The target is a response regulator from Pedobacter.

Target sequence: MNKRILTIEDDPDILAILEIVFQEEGFEFISNSKGMTADEITLVHPDLVLLDVRIFGFEKTGAQICKELKQNAETRNLPIILLSAEQNLAQLAEACGADHYINKPFDIDDVVKVVNQFAS

Starting nanobody binder, numbered sequentially along the chain: QVQLQESGGGLVQPGGSLRLSCAASGSTFSINVMGWYRQDPGKGRELVALISNEVLYYYAGSVKGRFTISRDNAKNTVYLEMSSLKPEDTAVYYCNAEVRTHPGGYEYFWGQGTQVTVSS

A model of the two together, with the target as the first chain:
């Protein structure tokens, strides 16, 4: 049962560590460091999305992308976990319909626990 | 292209401590992540700890709070300080390096292993 985890995050160290850990947990790991549209995410067919709110150089925030995914019938049930240092992350998550959120800085172990909770 | 040499294993009583070292040589500038795995005879290798170039780290739940991974980039050496050792920590410990070969591509290099034995 290899669930597919898509991580949209521009920090290369976070991506490198998560790739190894998620593969050890039996997940298929797919990453993107530049940002993805809702349509591009849909084409990946992920089982869960870890989504940074601030995506350097991209046209939309992670909260905007999350809202678009939750408004589309095809992706409405896709688990989306926001990652952010934003002070208002709880409010952003509620407003865009995210299933969970994790404040930066975070322990990698906590991210893995949340992913296991929502992708299993 | 990357050679890894572990040292510091040995026999220790429960509750004891050991410090493992892994020196990397060769094309070390391309190393992305280093870590420690362990293996009992007849079982698969188990991830123990990881460290990135930017000091992000991960610990398996079974060793969190007892083991500390660290890295000396000037010496291309990674360390695993193990404390409060238990009989279930008995294993061959392998150093591992993830080396970036091209965008999105990685290769893994392994040391020959060092035995840690915890017995009363």
């Amino acid at each position: 049962m290899n669930k597919r985890i898509l991580t949209i995050e521009d920090d290369p160290d976070i991506l490198a560590i998560l790739e190894i850990v998620f593969q050890e947990e039996g997940f298929e790991f797919i990453s993107n460091s530049k940002g993805m549209t809702a349509d591009e995410i849909t084409l990946v067919h992920p089982d869960l999305v870890l989504l940074d709110v601030r995506i350097f150089g991209f046209e939309k925030t992670g909260a905007q992308i999350c809202k678009e995914l939750k408004q589309n019938a095809e992706t409405r049930n896709l688990p989306i976990i926001l990652l952010s240092a934003e002070q208002n992350l709880a409010q952003l998550a509620e407003a865009c319909g995210a299933d969970h959120y994790i404040n930066k800085p975070f322990d990698i172990d906590d991210v893995v626990k949340v992913v296991n909770q929502f992708a299993s | 292209q990357v050679q890894l040499q572990e040292s510091g294993g040995g026999l220790v009583q429960p509750g004891g401590s050991l410090r493992l070292s892994c020196a990397a040589s060769g094309s070390t500038f391309s190393i992305n992540v280093m870590g420690w795995y362990r293996q009992d005879p007849g079982k698969g290798r188990e991830l123990v700890a990881l460290i990135s170039n930017e000091v992000l780290y991960y610990y398996a739940g079974s060793v969190k709070g007892r083991f500390t991974i660290s890295r000396d980039n000037a010496k291309n050496t990674v360390y695993l300080e193990m404390s409060s050792l238990k009989p279930e920590d008995t294993a061959v410990y392998y150093c591992n390096a993830e080396v970036r070969t091209h965008p999105g591509g990685y290769e893994y290099f392994w040391g020959q292993g060092t035995q840690v034995t915890v017995s009363s």

All structures and outcomes here are computed predictions, and nothing has been measured in a lab.

Trial 1 makes L50F+N53K in the binder's CDR2 and is predicted to be strongly deleterious. In the starting design, L50 rests against target I17 and I20, while N53 only grazes target D13. The variant cannot be placed reliably on the target. A phenyl ring may crowd the two isoleucines, but the lysine could also be responsible.

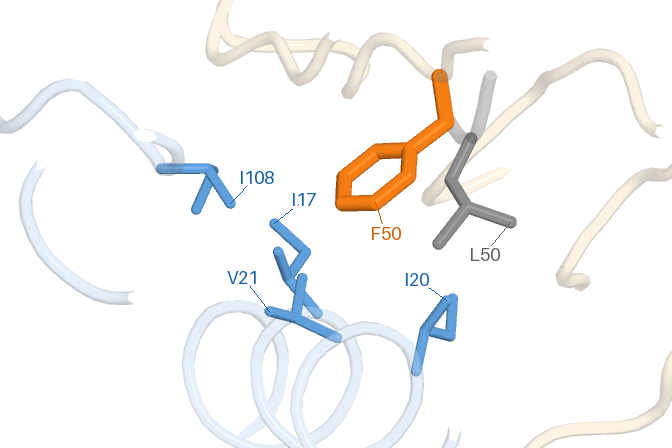
Close-up of binder L50F with target I17, I20, V21 and I108, showing the old side chain in gray, the new one in orange and target residues in blue. Only one of the repeated predictions is pictured each time, with dashes for its possible hydrogen bonds; the text goes by what most predictions agree on, which may be fewer bonds.

Trial 2, S52Y, is expected to give a much weaker binder. The small CDR2 serine sits against target D13 and I17, and with tyrosine there the model finds no convincing complex. There is probably too little room for a ring so close to the target helix.

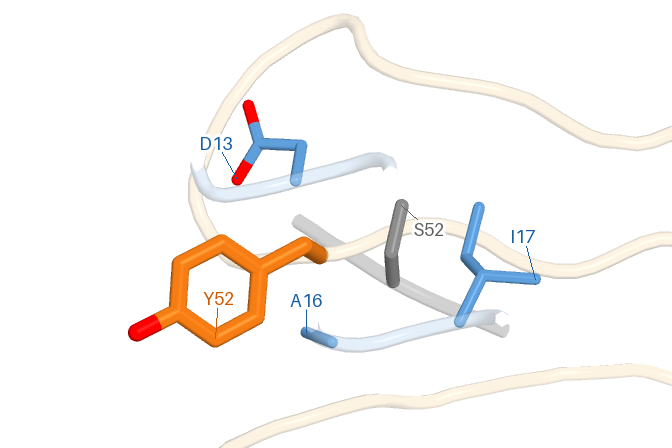
Close-up of binder S52Y with target D13, A16 and I17.

In trial 3, I51P is predicted to be highly deleterious. Binder I51 has only marginal contact with target I17, yet the proline variant has no dependable binding mode. Proline removes a backbone NH and restricts the chain, so it may distort the strand that positions binder L50 and S52.

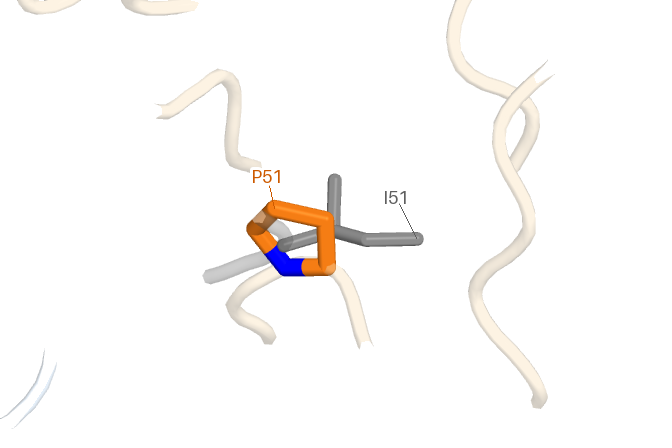
Close-up of binder I51P, with no target residue near enough to be drawn.

Trial 4 combines S52T+Y106L and is predicted to be beneficial. Binder T52 keeps the serine's contacts with target D13 and I17 and adds a hydrogen bond to D13, while binder Y58 gains contact with target I17. In CDR3, L106 merely brushes target E19, as the tyrosine did. Threonine's hydroxyl and methyl plausibly suit a spot between an acid and a hydrophobic residue, though neither substitution is tested alone. Both carry forward in the current lead.

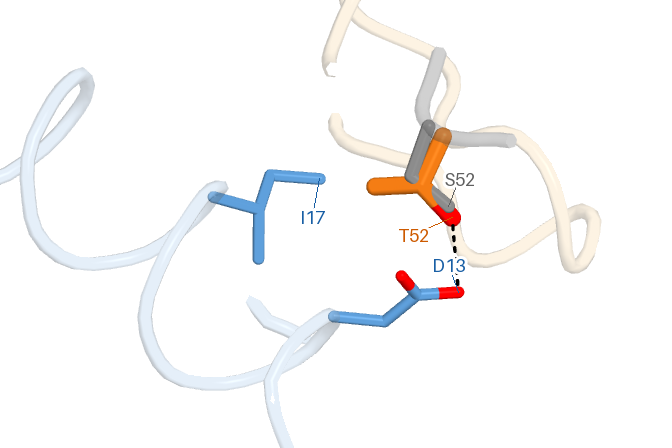
Close-up of binder S52T with target D13 and I17.

With N32Y, trial 5 is expected to be a weaker binder. This CDR1 position goes from skimming target A16 to lying against both P12 and A16. However, binder L56 loses target I108, binder Y58 loses target I17, and binder E54 comes near the like-charged target D11. The ring seems to gain contact at the edge at the expense of the hydrophobic center.

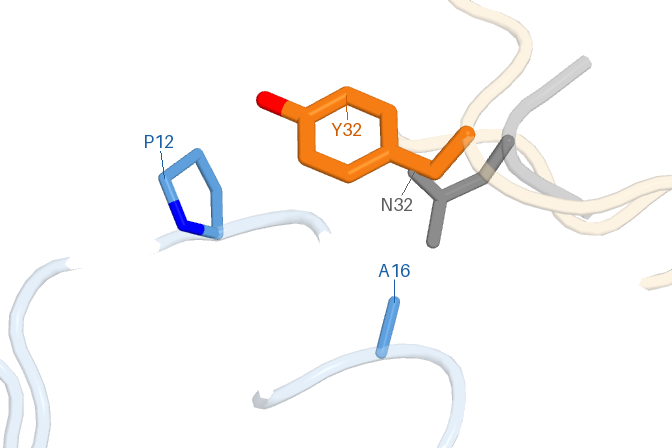
Close-up of binder N32Y with target P12 and A16.

Trial 6 removes a CDR2 hydroxyl with Y58F, which is predicted to be deleterious. Phenylalanine meets the same target residues as tyrosine: I17, V21, I108 and D109. The contacts therefore do not explain the result, although a hydroxyl may be useful beside the target's acidic side chains.

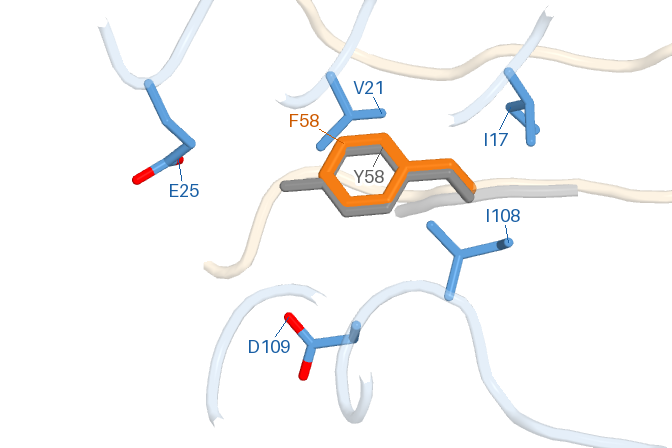
Close-up of binder Y58F with target I17, V21, E25, I108 and D109.

Trial 7 reverses a CDR3 charge with E98R and is expected to yield a stronger binder. The glutamate lies against target I20 but also near target E19. Arginine keeps the I20 contact without the like-charge pairing, and since it forms no salt bridge, relief of repulsion is the likely benefit. Binder N32 now hydrogen bonds to target D13, while binder T52 and the E54 backbone give up their bonds to it. This design becomes the current lead.

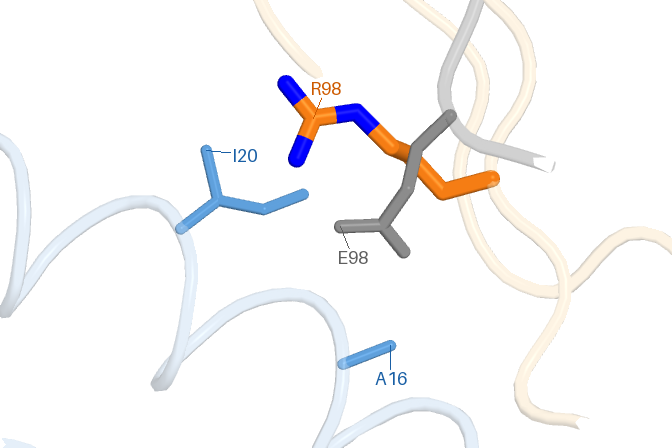
Close-up of binder E98R with target A16 and I20.

For trial 8, E54R+Y58F, the prediction is a much weaker binder. Binder E54 has no persistent target contact in the current lead, and arginine there forms a salt bridge with target D11. F58 stays against target V21 and I108 but lacks the hydrogen bond that Y58 now makes to target E25. Binder N53 also loses its hydrogen bond to target D13. Y58F is unfavorable alone in trial 6 and probably contributes here, while the arginine's own effect is unresolved.

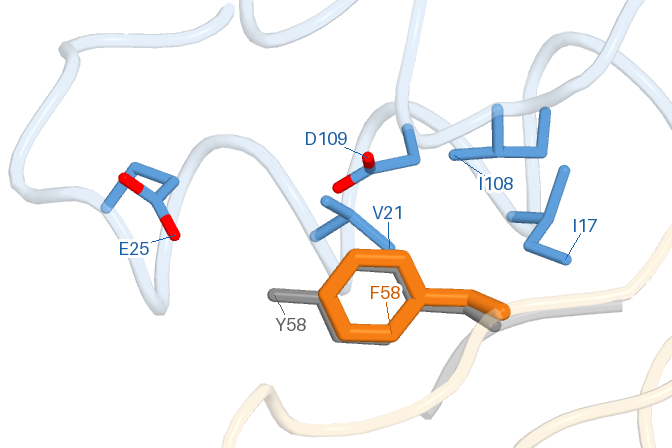
Close-up of binder Y58F with target I17, V21, E25, I108 and D109.

L56R, in trial 9, is predicted to be strongly deleterious. The CDR2 leucine covers a hydrophobic patch formed by target I14, I17 and F106, of which arginine retains only I14. Binder N32 also loses its hold on target D13. Although the target has many acidic residues, this patch appears to need a nonpolar partner.

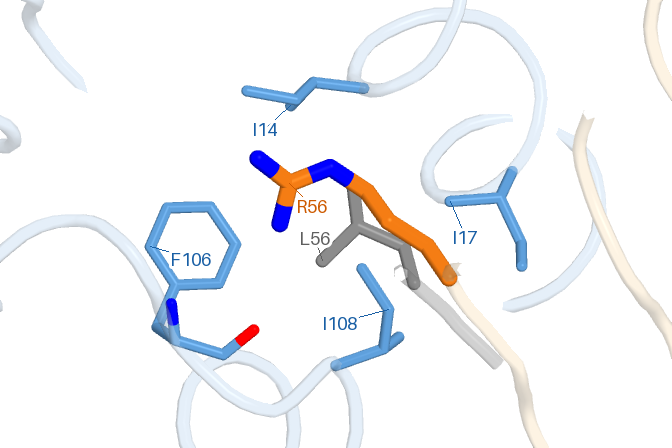
Close-up of binder L56R with target I14, I17, F106 and I108.

Trial 10 pairs N32Y+L56Q and is expected to be a far weaker binder. No trustworthy complex emerges. Tyrosine replaces the amide through which binder N32 bonds to target D13, and glutamine puts a polar group where binder L56 meets target I14, I17 and F106. Either could be costly, given trials 5 and 9.

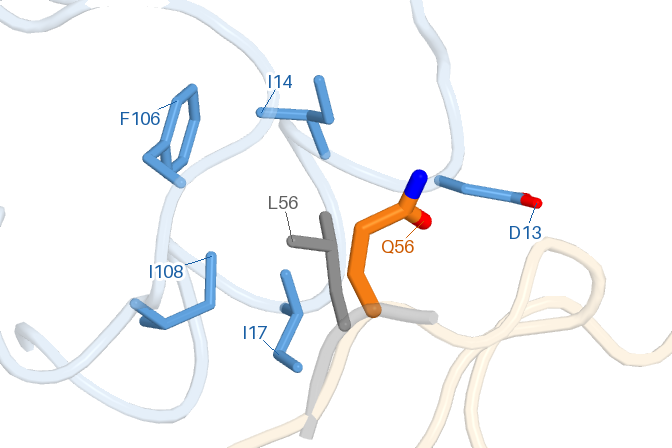
Close-up of binder L56Q with target D13, I14, I17, F106 and I108.

In trial 11, L50F+G104P is predicted to be severely deleterious, and the binder's placement becomes uncertain. Binder L50 sits on target I17 and I20, whereas G104 has no lasting target contact. This repeat of trial 1's result casts suspicion on the phenylalanine, but proline in place of a flexible glycine could also reshape CDR3.

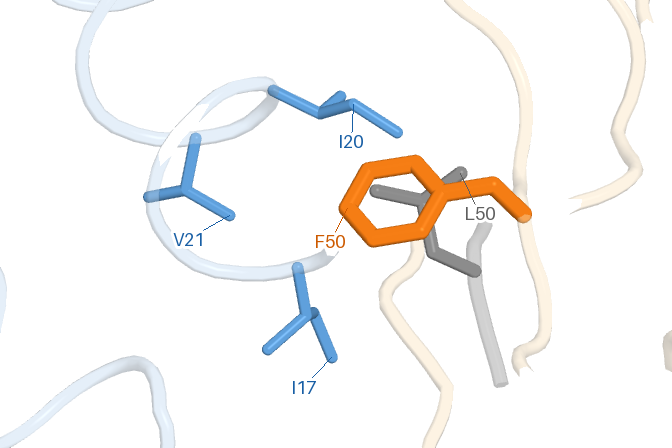
Close-up of binder L50F with target I17, I20 and V21.

Trial 12, N32E+R98H, is expected to be a weaker binder. Binder E32 loses the asparagine's hydrogen bond to target D13 and only grazes target A16, while H98 keeps the contact with target I20. Binder N53 also loses its bond to D13, although binder K64 gains a salt bridge with target D107. Replacing a hydrogen bond donor with an acid beside an aspartate is the likelier problem, but the pair leaves this unproven.

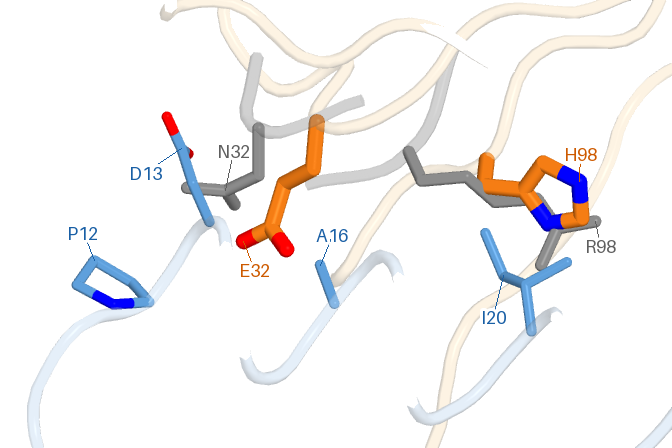
Close-up of binder N32E+R98H with target P12, D13, A16 and I20.

Trial 13 introduces N32Y+N53Y, predicted to be highly deleterious. Both binder asparagines hydrogen bond to target D13, and neither tyrosine does: Y32 rests on target A16, and Y53 scarcely reaches D13. Binder T52 and the E54 backbone bond to D13 instead, but binder L56 loses target F106 and binder Y58 loses its bond to target E25. Compact amides appear to fit around this aspartate better than rings.

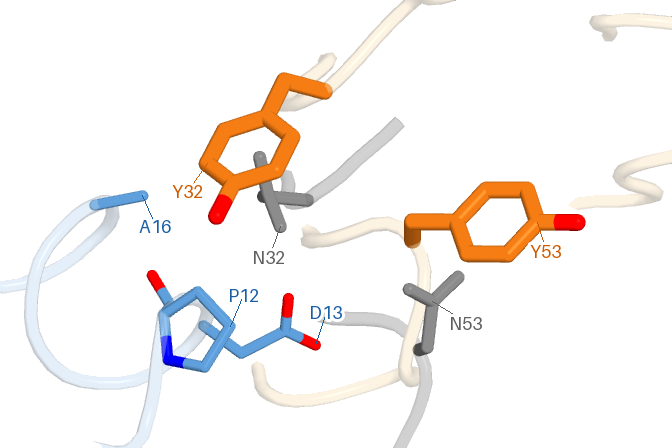
Close-up of binder N32Y+N53Y with target P12, D13 and A16.

A much weaker binder is expected from V33N+G104N in trial 14, for which the model settles on no reliable arrangement. In CDR1, V33 nestles among target A16, I17 and I20, a nonpolar surface that offers an amide little to bond with. That makes V33N the more obvious suspect, though binder G104, despite lacking stable target contact, may matter for loop shape.

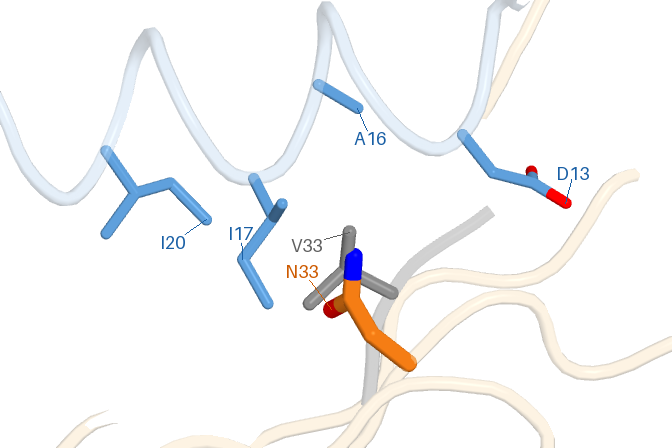
Close-up of binder V33N with target D13, A16, I17 and I20.

Trial 15 makes L56R+Y57R in CDR2 and is predicted to be strongly deleterious. Binder R56 lies against target D13 and I14, giving up I17 and F106, while position 57 remains marginal to the interface. The binder shifts on the target, its N32 loses target D13, and its E54 approaches that like charge. As in trial 9, stripping the leucine from its hydrophobic patch could account for the result.

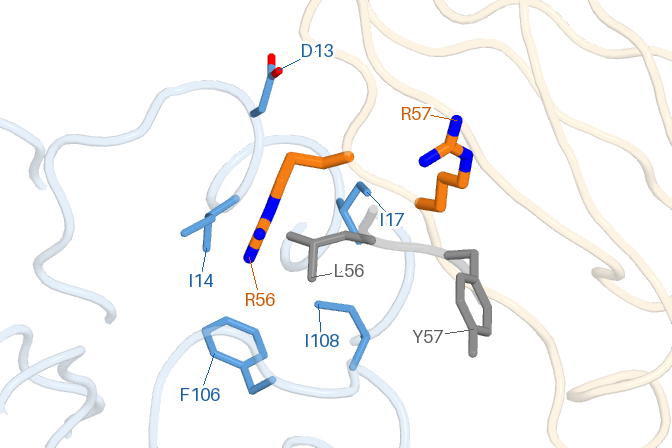
Close-up of binder L56R+Y57R with target D13, I14, I17, F106 and I108.

Trial 16, R98H+Y108Q in CDR3, is expected to produce a stronger binder. Binder H98 touches target I20 as arginine did, and neither tyrosine nor glutamine at binder position 108 engages the target consistently. Binder L56 loses target I17, and binder R100 loses target L15 and A16, so the contacts do not explain the gain. Neither substitution can be credited alone, and both are kept.

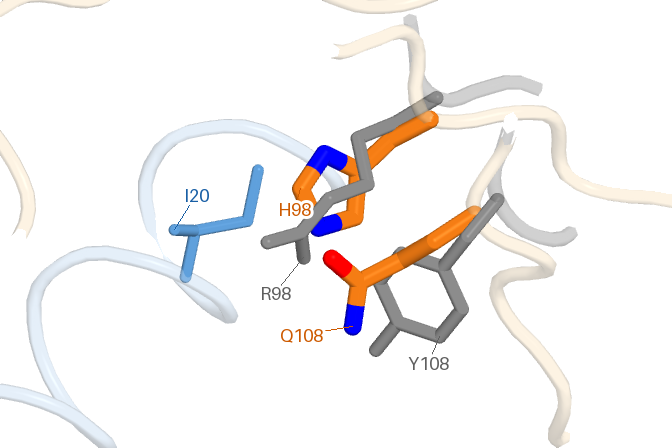
Close-up of binder R98H+Y108Q with target I20.

The trial 16 design is the best overall. It carries S52T+E98H+Y106L+Y108Q relative to the start, has a confidently modelled interface and is expected to be a much stronger binder than the starting nanobody.

Final sequence: QVQLQESGGGLVQPGGSLRLSCAASGSTFSINVMGWYRQDPGKGRELVALITNEVLYYYAGSVKGRFTISRDNAKNTVYLEMSSLKPEDTAVYYCNAHVRTHPGGLEQFWGQGTQVTVSS

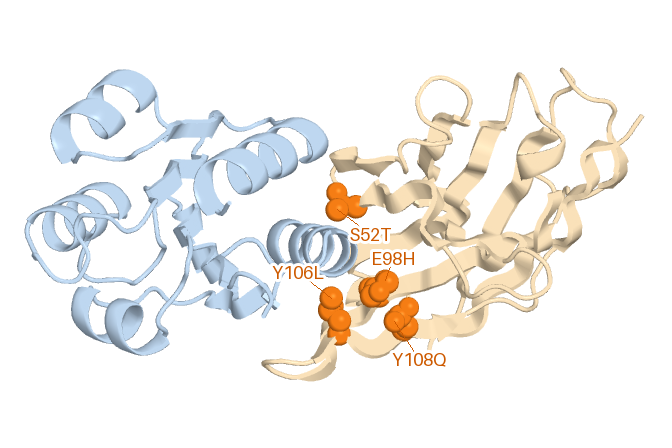
The whole final complex, with the target in pale blue, the binder in pale orange and side chains that differ from the start as orange spheres.

The predictions favor a hydrophobic center ringed by polar partners for the target's acids. Binder V33 and L50 cover the helix face around target I17 and I20, and binder L56 meets target F106 and I108, so modest aliphatic side chains are preferred at all three, with the most direct evidence at 56. Binder Y58 contacts target V21 and I108 and bonds to target E25, and it fares better with its hydroxyl than without.

Around target D13, the predictions favor compact polar residues: asparagines at binder positions 32 and 53, and a small side chain such as threonine at 52. Binder position 98 does better with arginine or histidine against target I20 than with an acid near target E19. At the rim of the final model, binder R100 forms a salt bridge with target E19 and binder K64 with target D109, while binder L47 touches target E24, though none of these positions is varied.

The changes to avoid in the binder, on these predictions, are tyrosine at 32 or 52, proline at 51, and charged or polar residues at 56. Phenylalanine at 50, asparagine at 33, glutamate at 32 and replacements for N53 or G104 are also suspect, but appear only in pairs. A new salt bridge or extra edge contact does not appear to repay disturbing the hydrophobic center or the hydrogen bonds around it.